# Fitting a minibinder to a charged and nonpolar face of chorismate mutase

The site on this chorismate mutase from Burkholderiales poses a problem of mixed chemistry. Leucine, isoleucine and valine side chains lie among aspartates, glutamates and arginines on a largely helical surface, so a binder must cover nonpolar carbon while leaving the neighbouring charges either water or a partner. Nothing here has been measured: all structures and outcomes are computed predictions.

Target sequence: MSTIPKAQHCTTMAEVRQHIDALDECIVALVAERSDYMTQAARIKQRADQIVDLERVEFIVARVKAQAARLGAPPEILEATYRAMIDASIVYEQRTFDKIHAAQNQAGVSA

Starting minibinder, 73 residues: SLEAAVRWLSRLAMNGNVYPAEDSEKLGENLLKAYPKLLKVFKRFVYAKSFKEKEKNKRKFIREYKRVKAAEQ

At the start, the binder's first helix sets Trp8 against target Val52, Leu54 and Ile90, and pairs Arg11 with target Asp87. A loop carrying Tyr19 leads into the second helix, which runs past target Val91, Gln94, Arg95 and Asp98. Each trial mutates the best design so far, the parent, and is compared with it.

## Trial 1: Y19H and N30H

Y19H with N30H ranks lower than the parent. Binder Tyr19 rests on target Asp87, Ala88 and Val91 and hydrogen bonds to the Ala88 backbone, while binder Asn30 hydrogen bonds to target Gln94. The histidines may reproduce these contacts poorly, but the variant cannot be placed reliably, and neither mutation can be singled out.

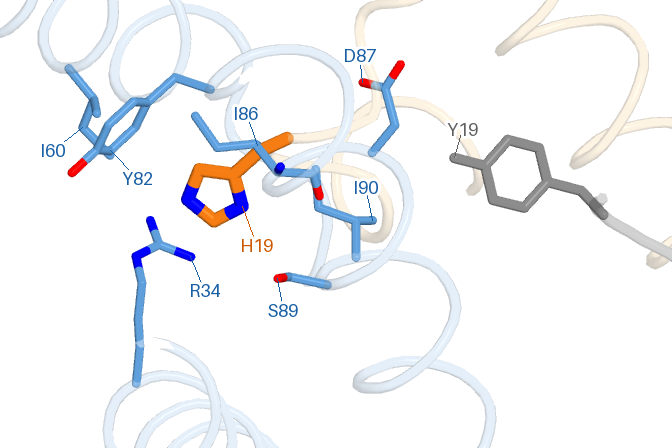
Y19H overlaid on the parent's pose near target Ile86, Asp87 and Ile90, with the old side chain gray, the new one orange and target residues blue. The close-ups each come from a single predicted structure, whose polar contacts are dashed; the description keeps to bonds found in a majority of the models.

## Trial 2: W8Y and S50N

Together, W8Y and S50N are predicted to diminish binding. Besides covering nonpolar surface, binder Trp8 donates a hydrogen bond to target Asp87, whereas Ser50, in a binder loop, has no lasting contact. Position 8 is therefore the likelier cause, although the variant's position on the target is uncertain.

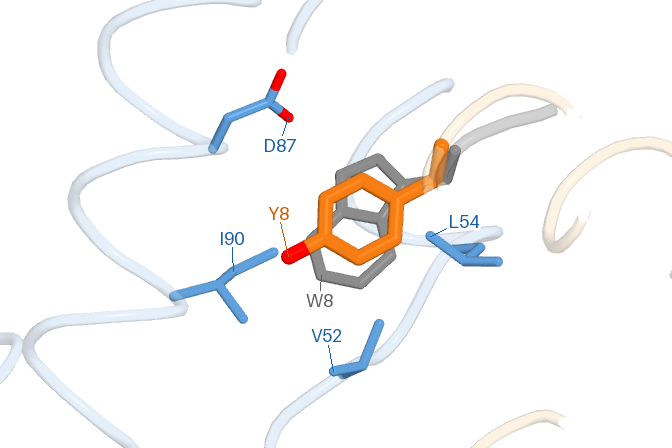
W8Y beside target Val52, Leu54, Asp87 and Ile90.

## Trial 3: R11E and L31A

The variant carrying R11E and L31A ranks far lower. Glutamate replaces the salt-bridge partner of target Asp87 with a like charge, and alanine shortens the side chain that meets target Val52. Either could be costly, and no dependable pose emerges to show what happens.

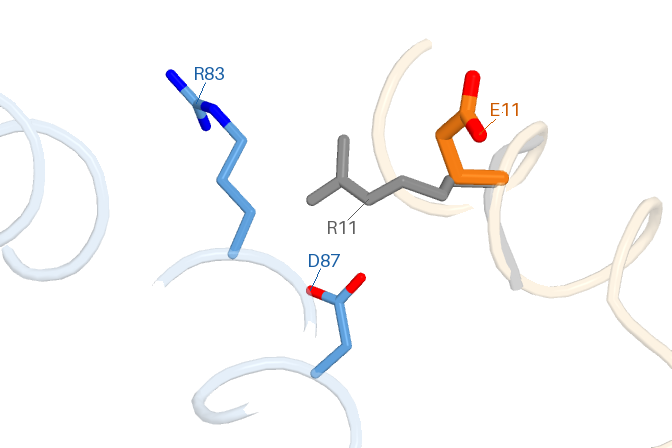
R11E overlaid on the parent's pose, with target Arg83 and Asp87.

## Trial 4: W8Y

W8Y alone also ranks lower, so the loss does not require S50N. With no well-defined complex, the reason is an inference: tyrosine gives up the broad indole ring and may push a hydroxyl toward the target's nonpolar Val52, Leu54 and Ile90.

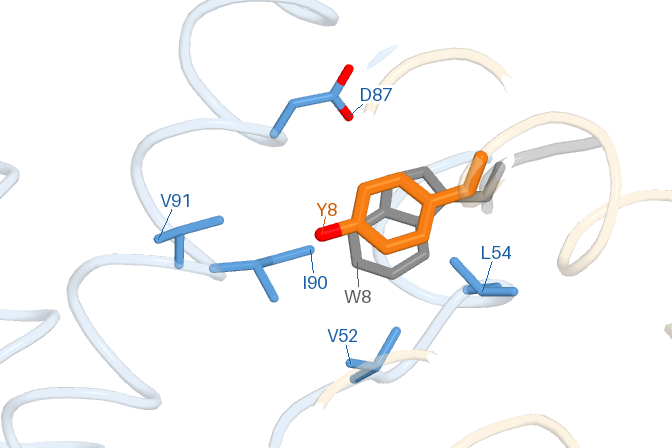
W8Y among target Val52, Leu54, Asp87, Ile90 and Val91.

## Trial 5: Y19E

Y19E is predicted to diminish binding. The parent's ring lies across target Asp87, Ala88 and Val91. Glutamate would offer less nonpolar surface and bring a negative charge near that aspartate, which may be why the variant finds no convincing placement.

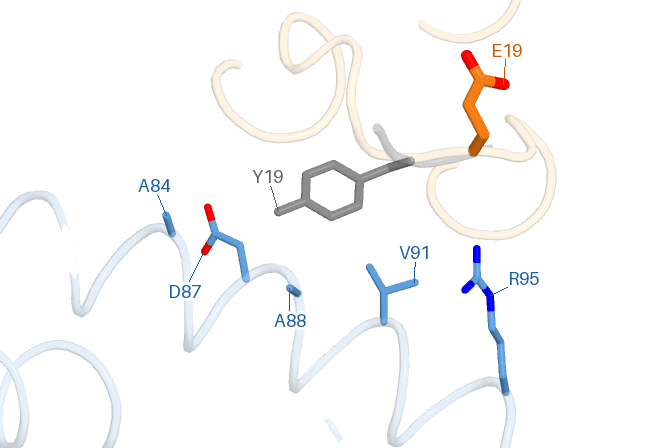
Y19E with target Ala84, Asp87, Ala88, Val91 and Arg95.

## Trial 6: L27I

With L27I, the design ranks lower. Leu27, on the binder's second helix, fits against target Val91 and Gln94, while the isoleucine variant has no trustworthy pose. The two side chains match in size, which suggests that shape matters, and branching next to the backbone also tends to suit a helix less well.

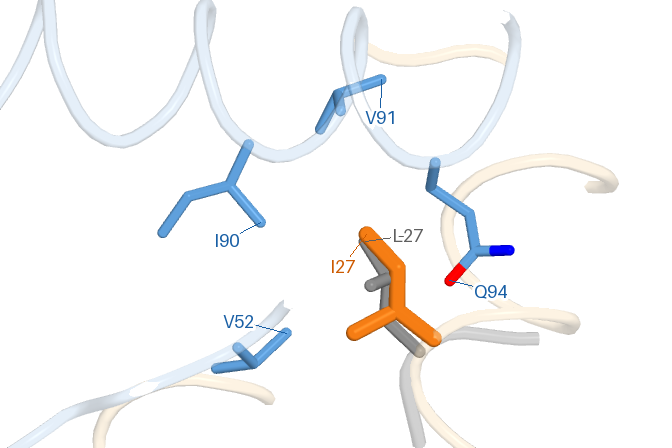
L27I near target Val52, Ile90, Val91 and Gln94.

## Trial 7: W8F

W8F ranks higher and becomes the parent. Binder Phe8 keeps target Leu54 and Ile90, lets go of Val52, and leans on Asp87 without a hydrogen bond. Elsewhere, binder Leu12 shifts toward target Val91, binder Leu27 gains target Ile90, and binder Asn30 bonds to the backbone of target Ala48.

The indole's hydrogen bond thus appears dispensable. A smaller ring may let both helices settle better, and since tyrosine ranks lower, the ring probably needs a nonpolar tip as well.

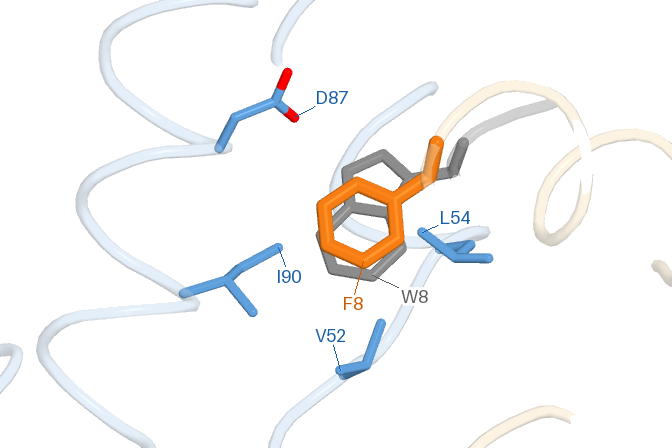
W8F with target Val52, Leu54, Asp87 and Ile90.

## Trial 8: F8I, Y19K, P20Y and D23F

Combining F8I, Y19K, P20Y and D23F is predicted to diminish binding sharply. The binder gives up the rings of Phe8 and Tyr19, a loop proline that grazes target Arg95, and the Asp23 salt bridge to that arginine. The new contacts cannot be read with confidence, nor the loss apportioned.

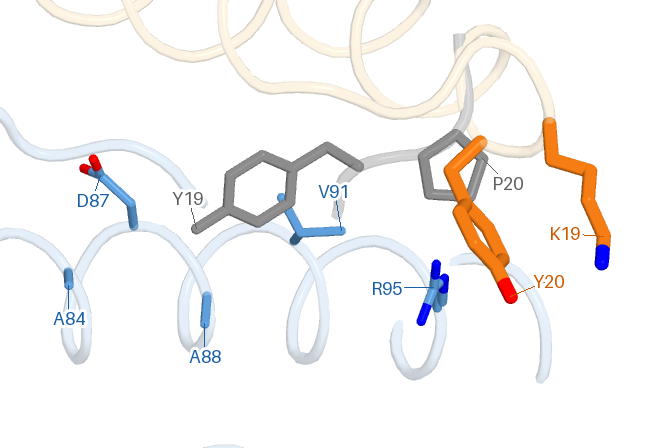
Y19K and P20Y overlaid on the parent's pose, near target Asp87, Ala88, Val91 and Arg95.

## Trial 9: A4L, R7E, N30I and F51R

The set A4L, R7E, N30I and F51R is predicted to boost binding, and all four are carried forward. Where binder Ala4 meets only target Leu54, leucine also reaches Glu55 and Glu58, and binder Ser1 adds a backbone hydrogen bond to target Glu55. Binder Ile30 trades the asparagine's hydrogen bond for packing against target Ala48 and Asp49.

Binder positions 7 and 51 have no persistent contact before or after. Broader packing at positions 4 and 30 is the natural reading, though neither is isolated.

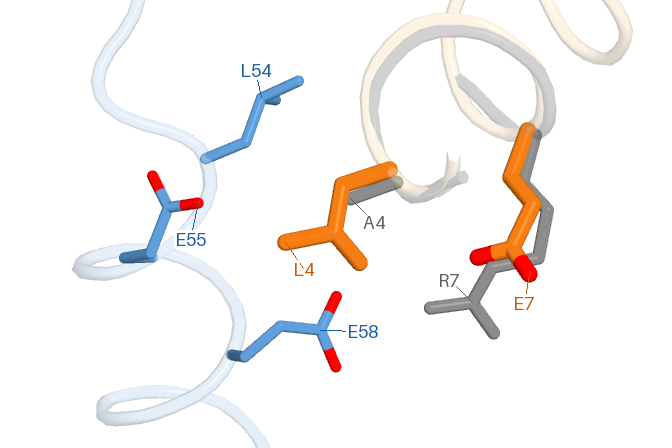
A4L and R7E, with target Leu54, Glu55 and Glu58.

## Trial 10: L27Q

L27Q ranks lower. Binder Leu27 sits against target Ile90, Val91 and Gln94, whereas glutamine only brushes Val52, Ile90 and Gln94. Binder Ile30 also loses target Ala48. A polar amide seems a poor substitute on this largely nonpolar patch.

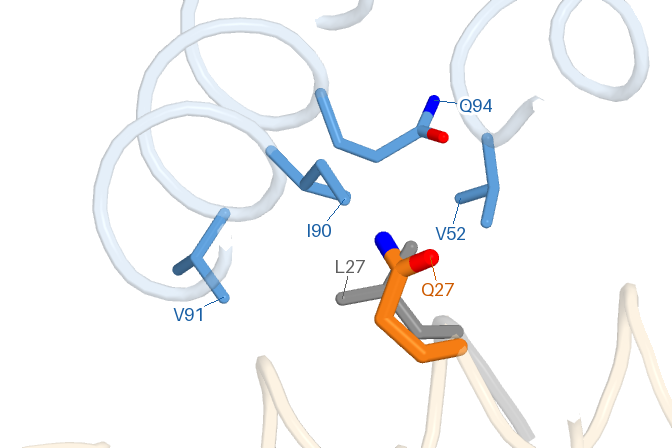
L27Q beside target Val52, Ile90, Val91 and Gln94.

## Trial 11: L12F

Predicted binding diminishes with L12F. The ring meets target Asp87 and Val91 just as leucine does, but contacts change around it. Binder Phe8 exchanges target Asp87 for Val52, and binder Leu4 and Leu27 lose target Glu55 and Ile90, respectively. The extra bulk may nudge the rest of the interface out of place.

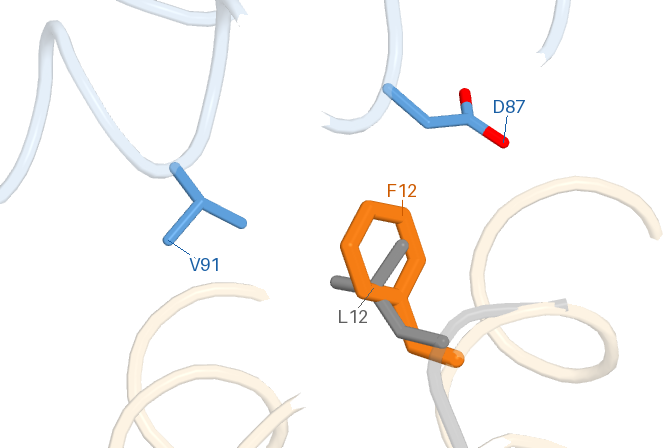
L12F against target Asp87 and Val91.

## Trial 12: R11Y, D23A, L27N and I30H

R11Y, D23A, L27N and I30H together rank far lower. They remove the binder's charged partners for target Asp87 and Arg95 and make two packing side chains on its second helix more polar. No reliable complex is predicted, and any of these changes could contribute.

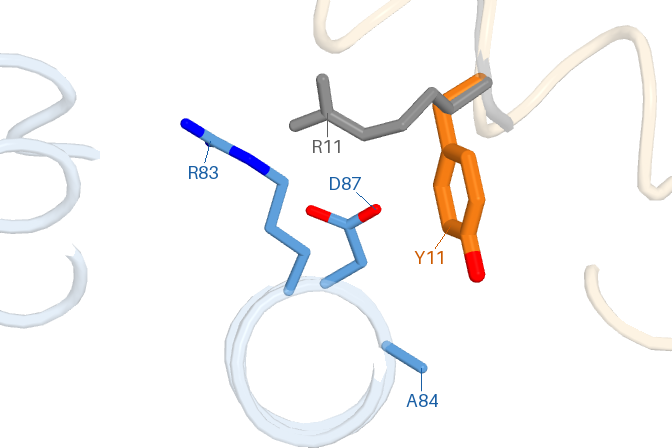
R11Y overlaid on the parent's pose, with target Arg83, Ala84 and Asp87.

## Trial 13: L12H, Y19G, L27N and L31F

With L12H, Y19G, L27N and L31F, predicted binding falls steeply. Binder Leu12, Tyr19 and Leu27 all converge on target Val91, so the variant plausibly strips away much of that valine's cover, while also enlarging the side chain facing target Val52. Its placement is too uncertain to confirm this.

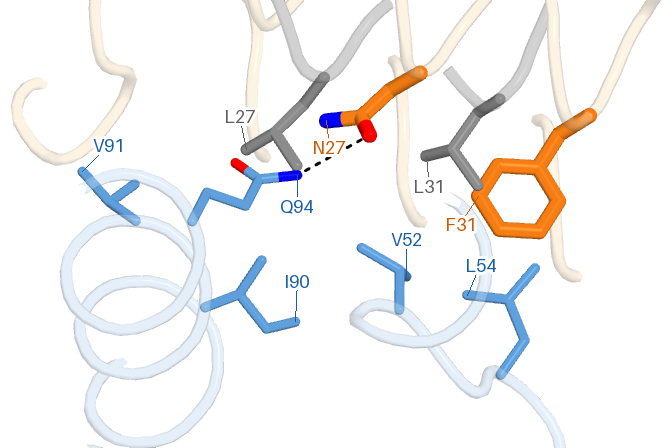
L27N and L31F near target Val52, Leu54, Ile90, Val91 and Gln94.

## Trial 14: L4M and L12N

The pair L4M and L12N ranks far lower. Binder Met4 retains leucine's contacts with target Leu54, Glu55 and Glu58, but binder Asn12 leaves target Asp87 and scarcely reaches Val91. Binder Leu27 loses that valine too, and the bond from binder Ser1 to target Glu55 disappears. The contacts point toward position 12 without clearing the methionine.

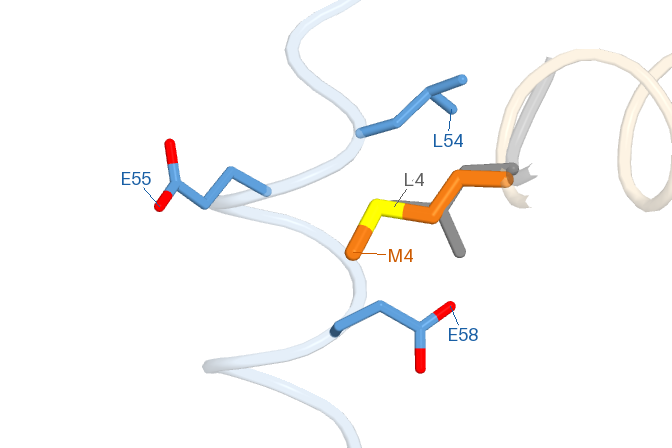
L4M with target Leu54, Glu55 and Glu58.

## Trial 15: A5E, F8W, L12V and L27H

A5E, F8W, L12V and L27H are jointly predicted to diminish binding greatly. Binder Glu5 packs against target Leu54, and binder Trp8 and His27 hydrogen bond to target Asp87 and Gln94, respectively. However, binder positions 12 and 27 both lose target Val91, while binder Tyr19 and Leu31 come away from target Ala88 and Val52. The new hydrogen bonds apparently do not repay the lost packing.

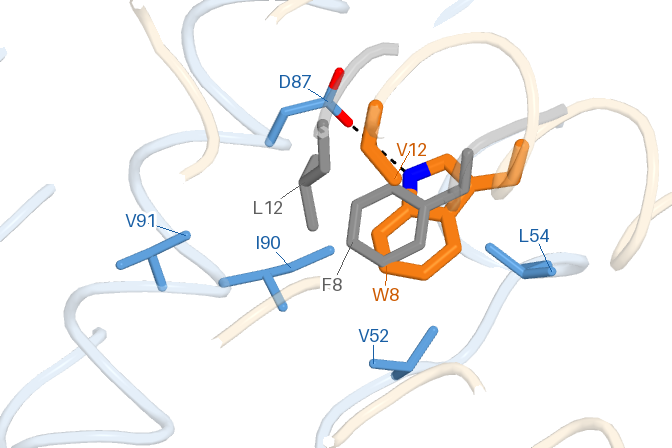
F8W and L12V among target Val52, Leu54, Asp87, Ile90 and Val91.

## Trial 16: A5K and E7R

A5K with E7R ranks higher, giving a new parent. Binder Lys5 lies against target Leu54, which alanine only grazes. The restored binder Arg7 comes close to target Arg83, a like charge, so its local contact does not explain the gain. Added packing or a more positive helix facing an acid-rich site could be responsible.

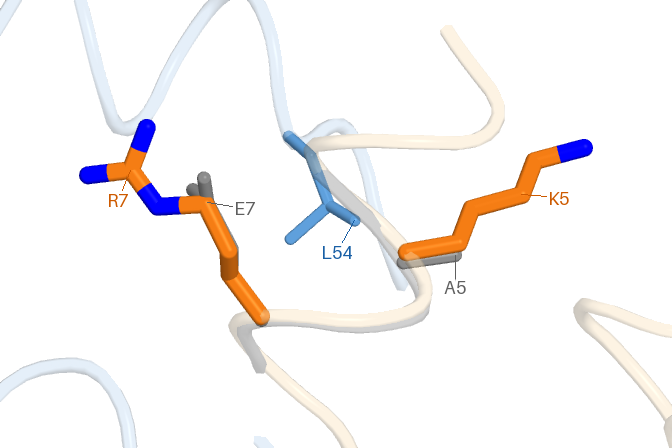
A5K and E7R, with target Leu54.

## Trial 17: K5T, L12F, K26H and I30L

The design with K5T, L12F, K26H and I30L ranks far lower. It gives up the lysine that pairs with target Asp98 and alters the side chains meeting target Leu54, Val91, Ala48 and Asp49. L12F is unfavorable alone in an earlier parent, but its share here is unknown, and the variant has no settled pose.

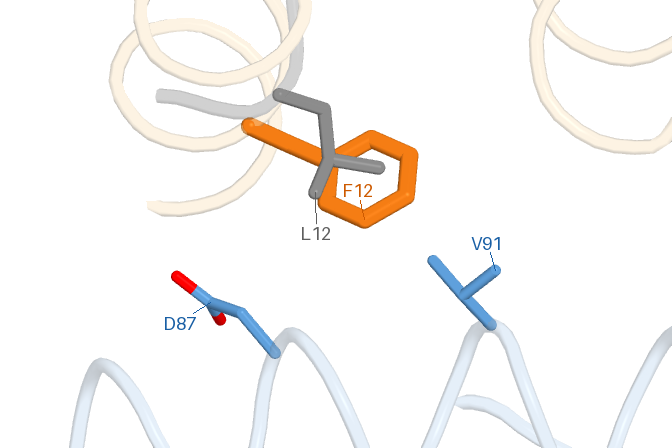
L12F beside target Asp87 and Val91.

## Trial 18: S1A, F8L, R11N and K33L

Introducing S1A, F8L, R11N and K33L is predicted to diminish binding severely. Binder Leu8 keeps target Asp87 but misses Leu54 and Ile90, and binder Asn11 offers that aspartate a hydrogen bond in place of a salt bridge. Binder Ala1 and Leu33 make no consistent contact, and binder Leu4 and Tyr19 lose target Glu55 and Asp87. Reduced packing and the missing charge pair may both count.

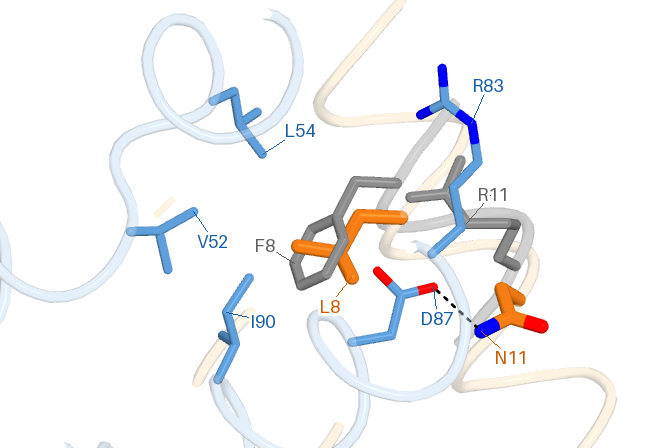
F8L and R11N with target Val52, Leu54, Arg83, Asp87 and Ile90.

## The design with A4L, A5K, W8F, N30I and F51R

The best design overall comes from trial 16. It ranks far higher than the start, and its interface is predicted with confidence.

Final sequence: SLELKVRFLSRLAMNGNVYPAEDSEKLGEILLKAYPKLLKVFKRFVYAKSRKEKEKNKRKFIREYKRVKAAEQ

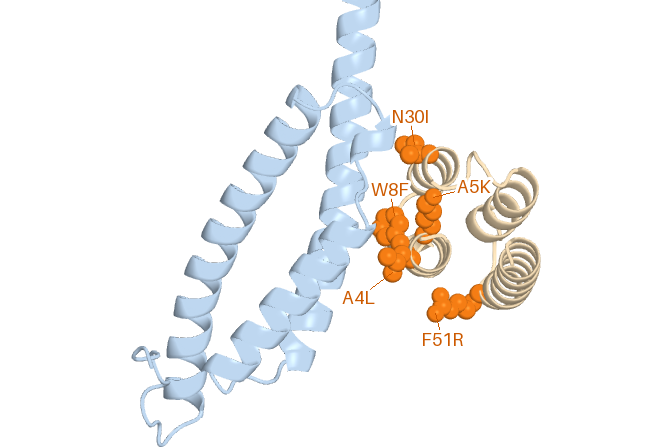
The whole final complex, with the target pale blue, the binder pale orange and the side chains that differ from the start as orange spheres.

## What this target wants from a binder

The predictions favor a closely fitted nonpolar centre. At binder position 8, phenylalanine covers target Leu54 and Ile90 and outranks both tryptophan and tyrosine. Around target Val91, they favor leucines at binder positions 12 and 27 and tyrosine at 19, with binder Leu31 nearby on target Val52.

At the edges, the evidence comes from combined mutations and is less specific. The favored design extends its packing with binder Leu4 and Lys5 around target Leu54, and binder Ile30 on target Ala48 and Asp49. It also keeps binder Arg11, Asp23 and Lys26 paired with target Asp87, Arg95 and Asp98, respectively.

The predictions argue against a ring hydroxyl at binder position 8, aromatic bulk at 12, an acid at 19, and a polar or beta-branched side chain at 27. Combinations that remove the salt bridges or uncover target Val91 rank far lower, even in a case where new hydrogen bonds form.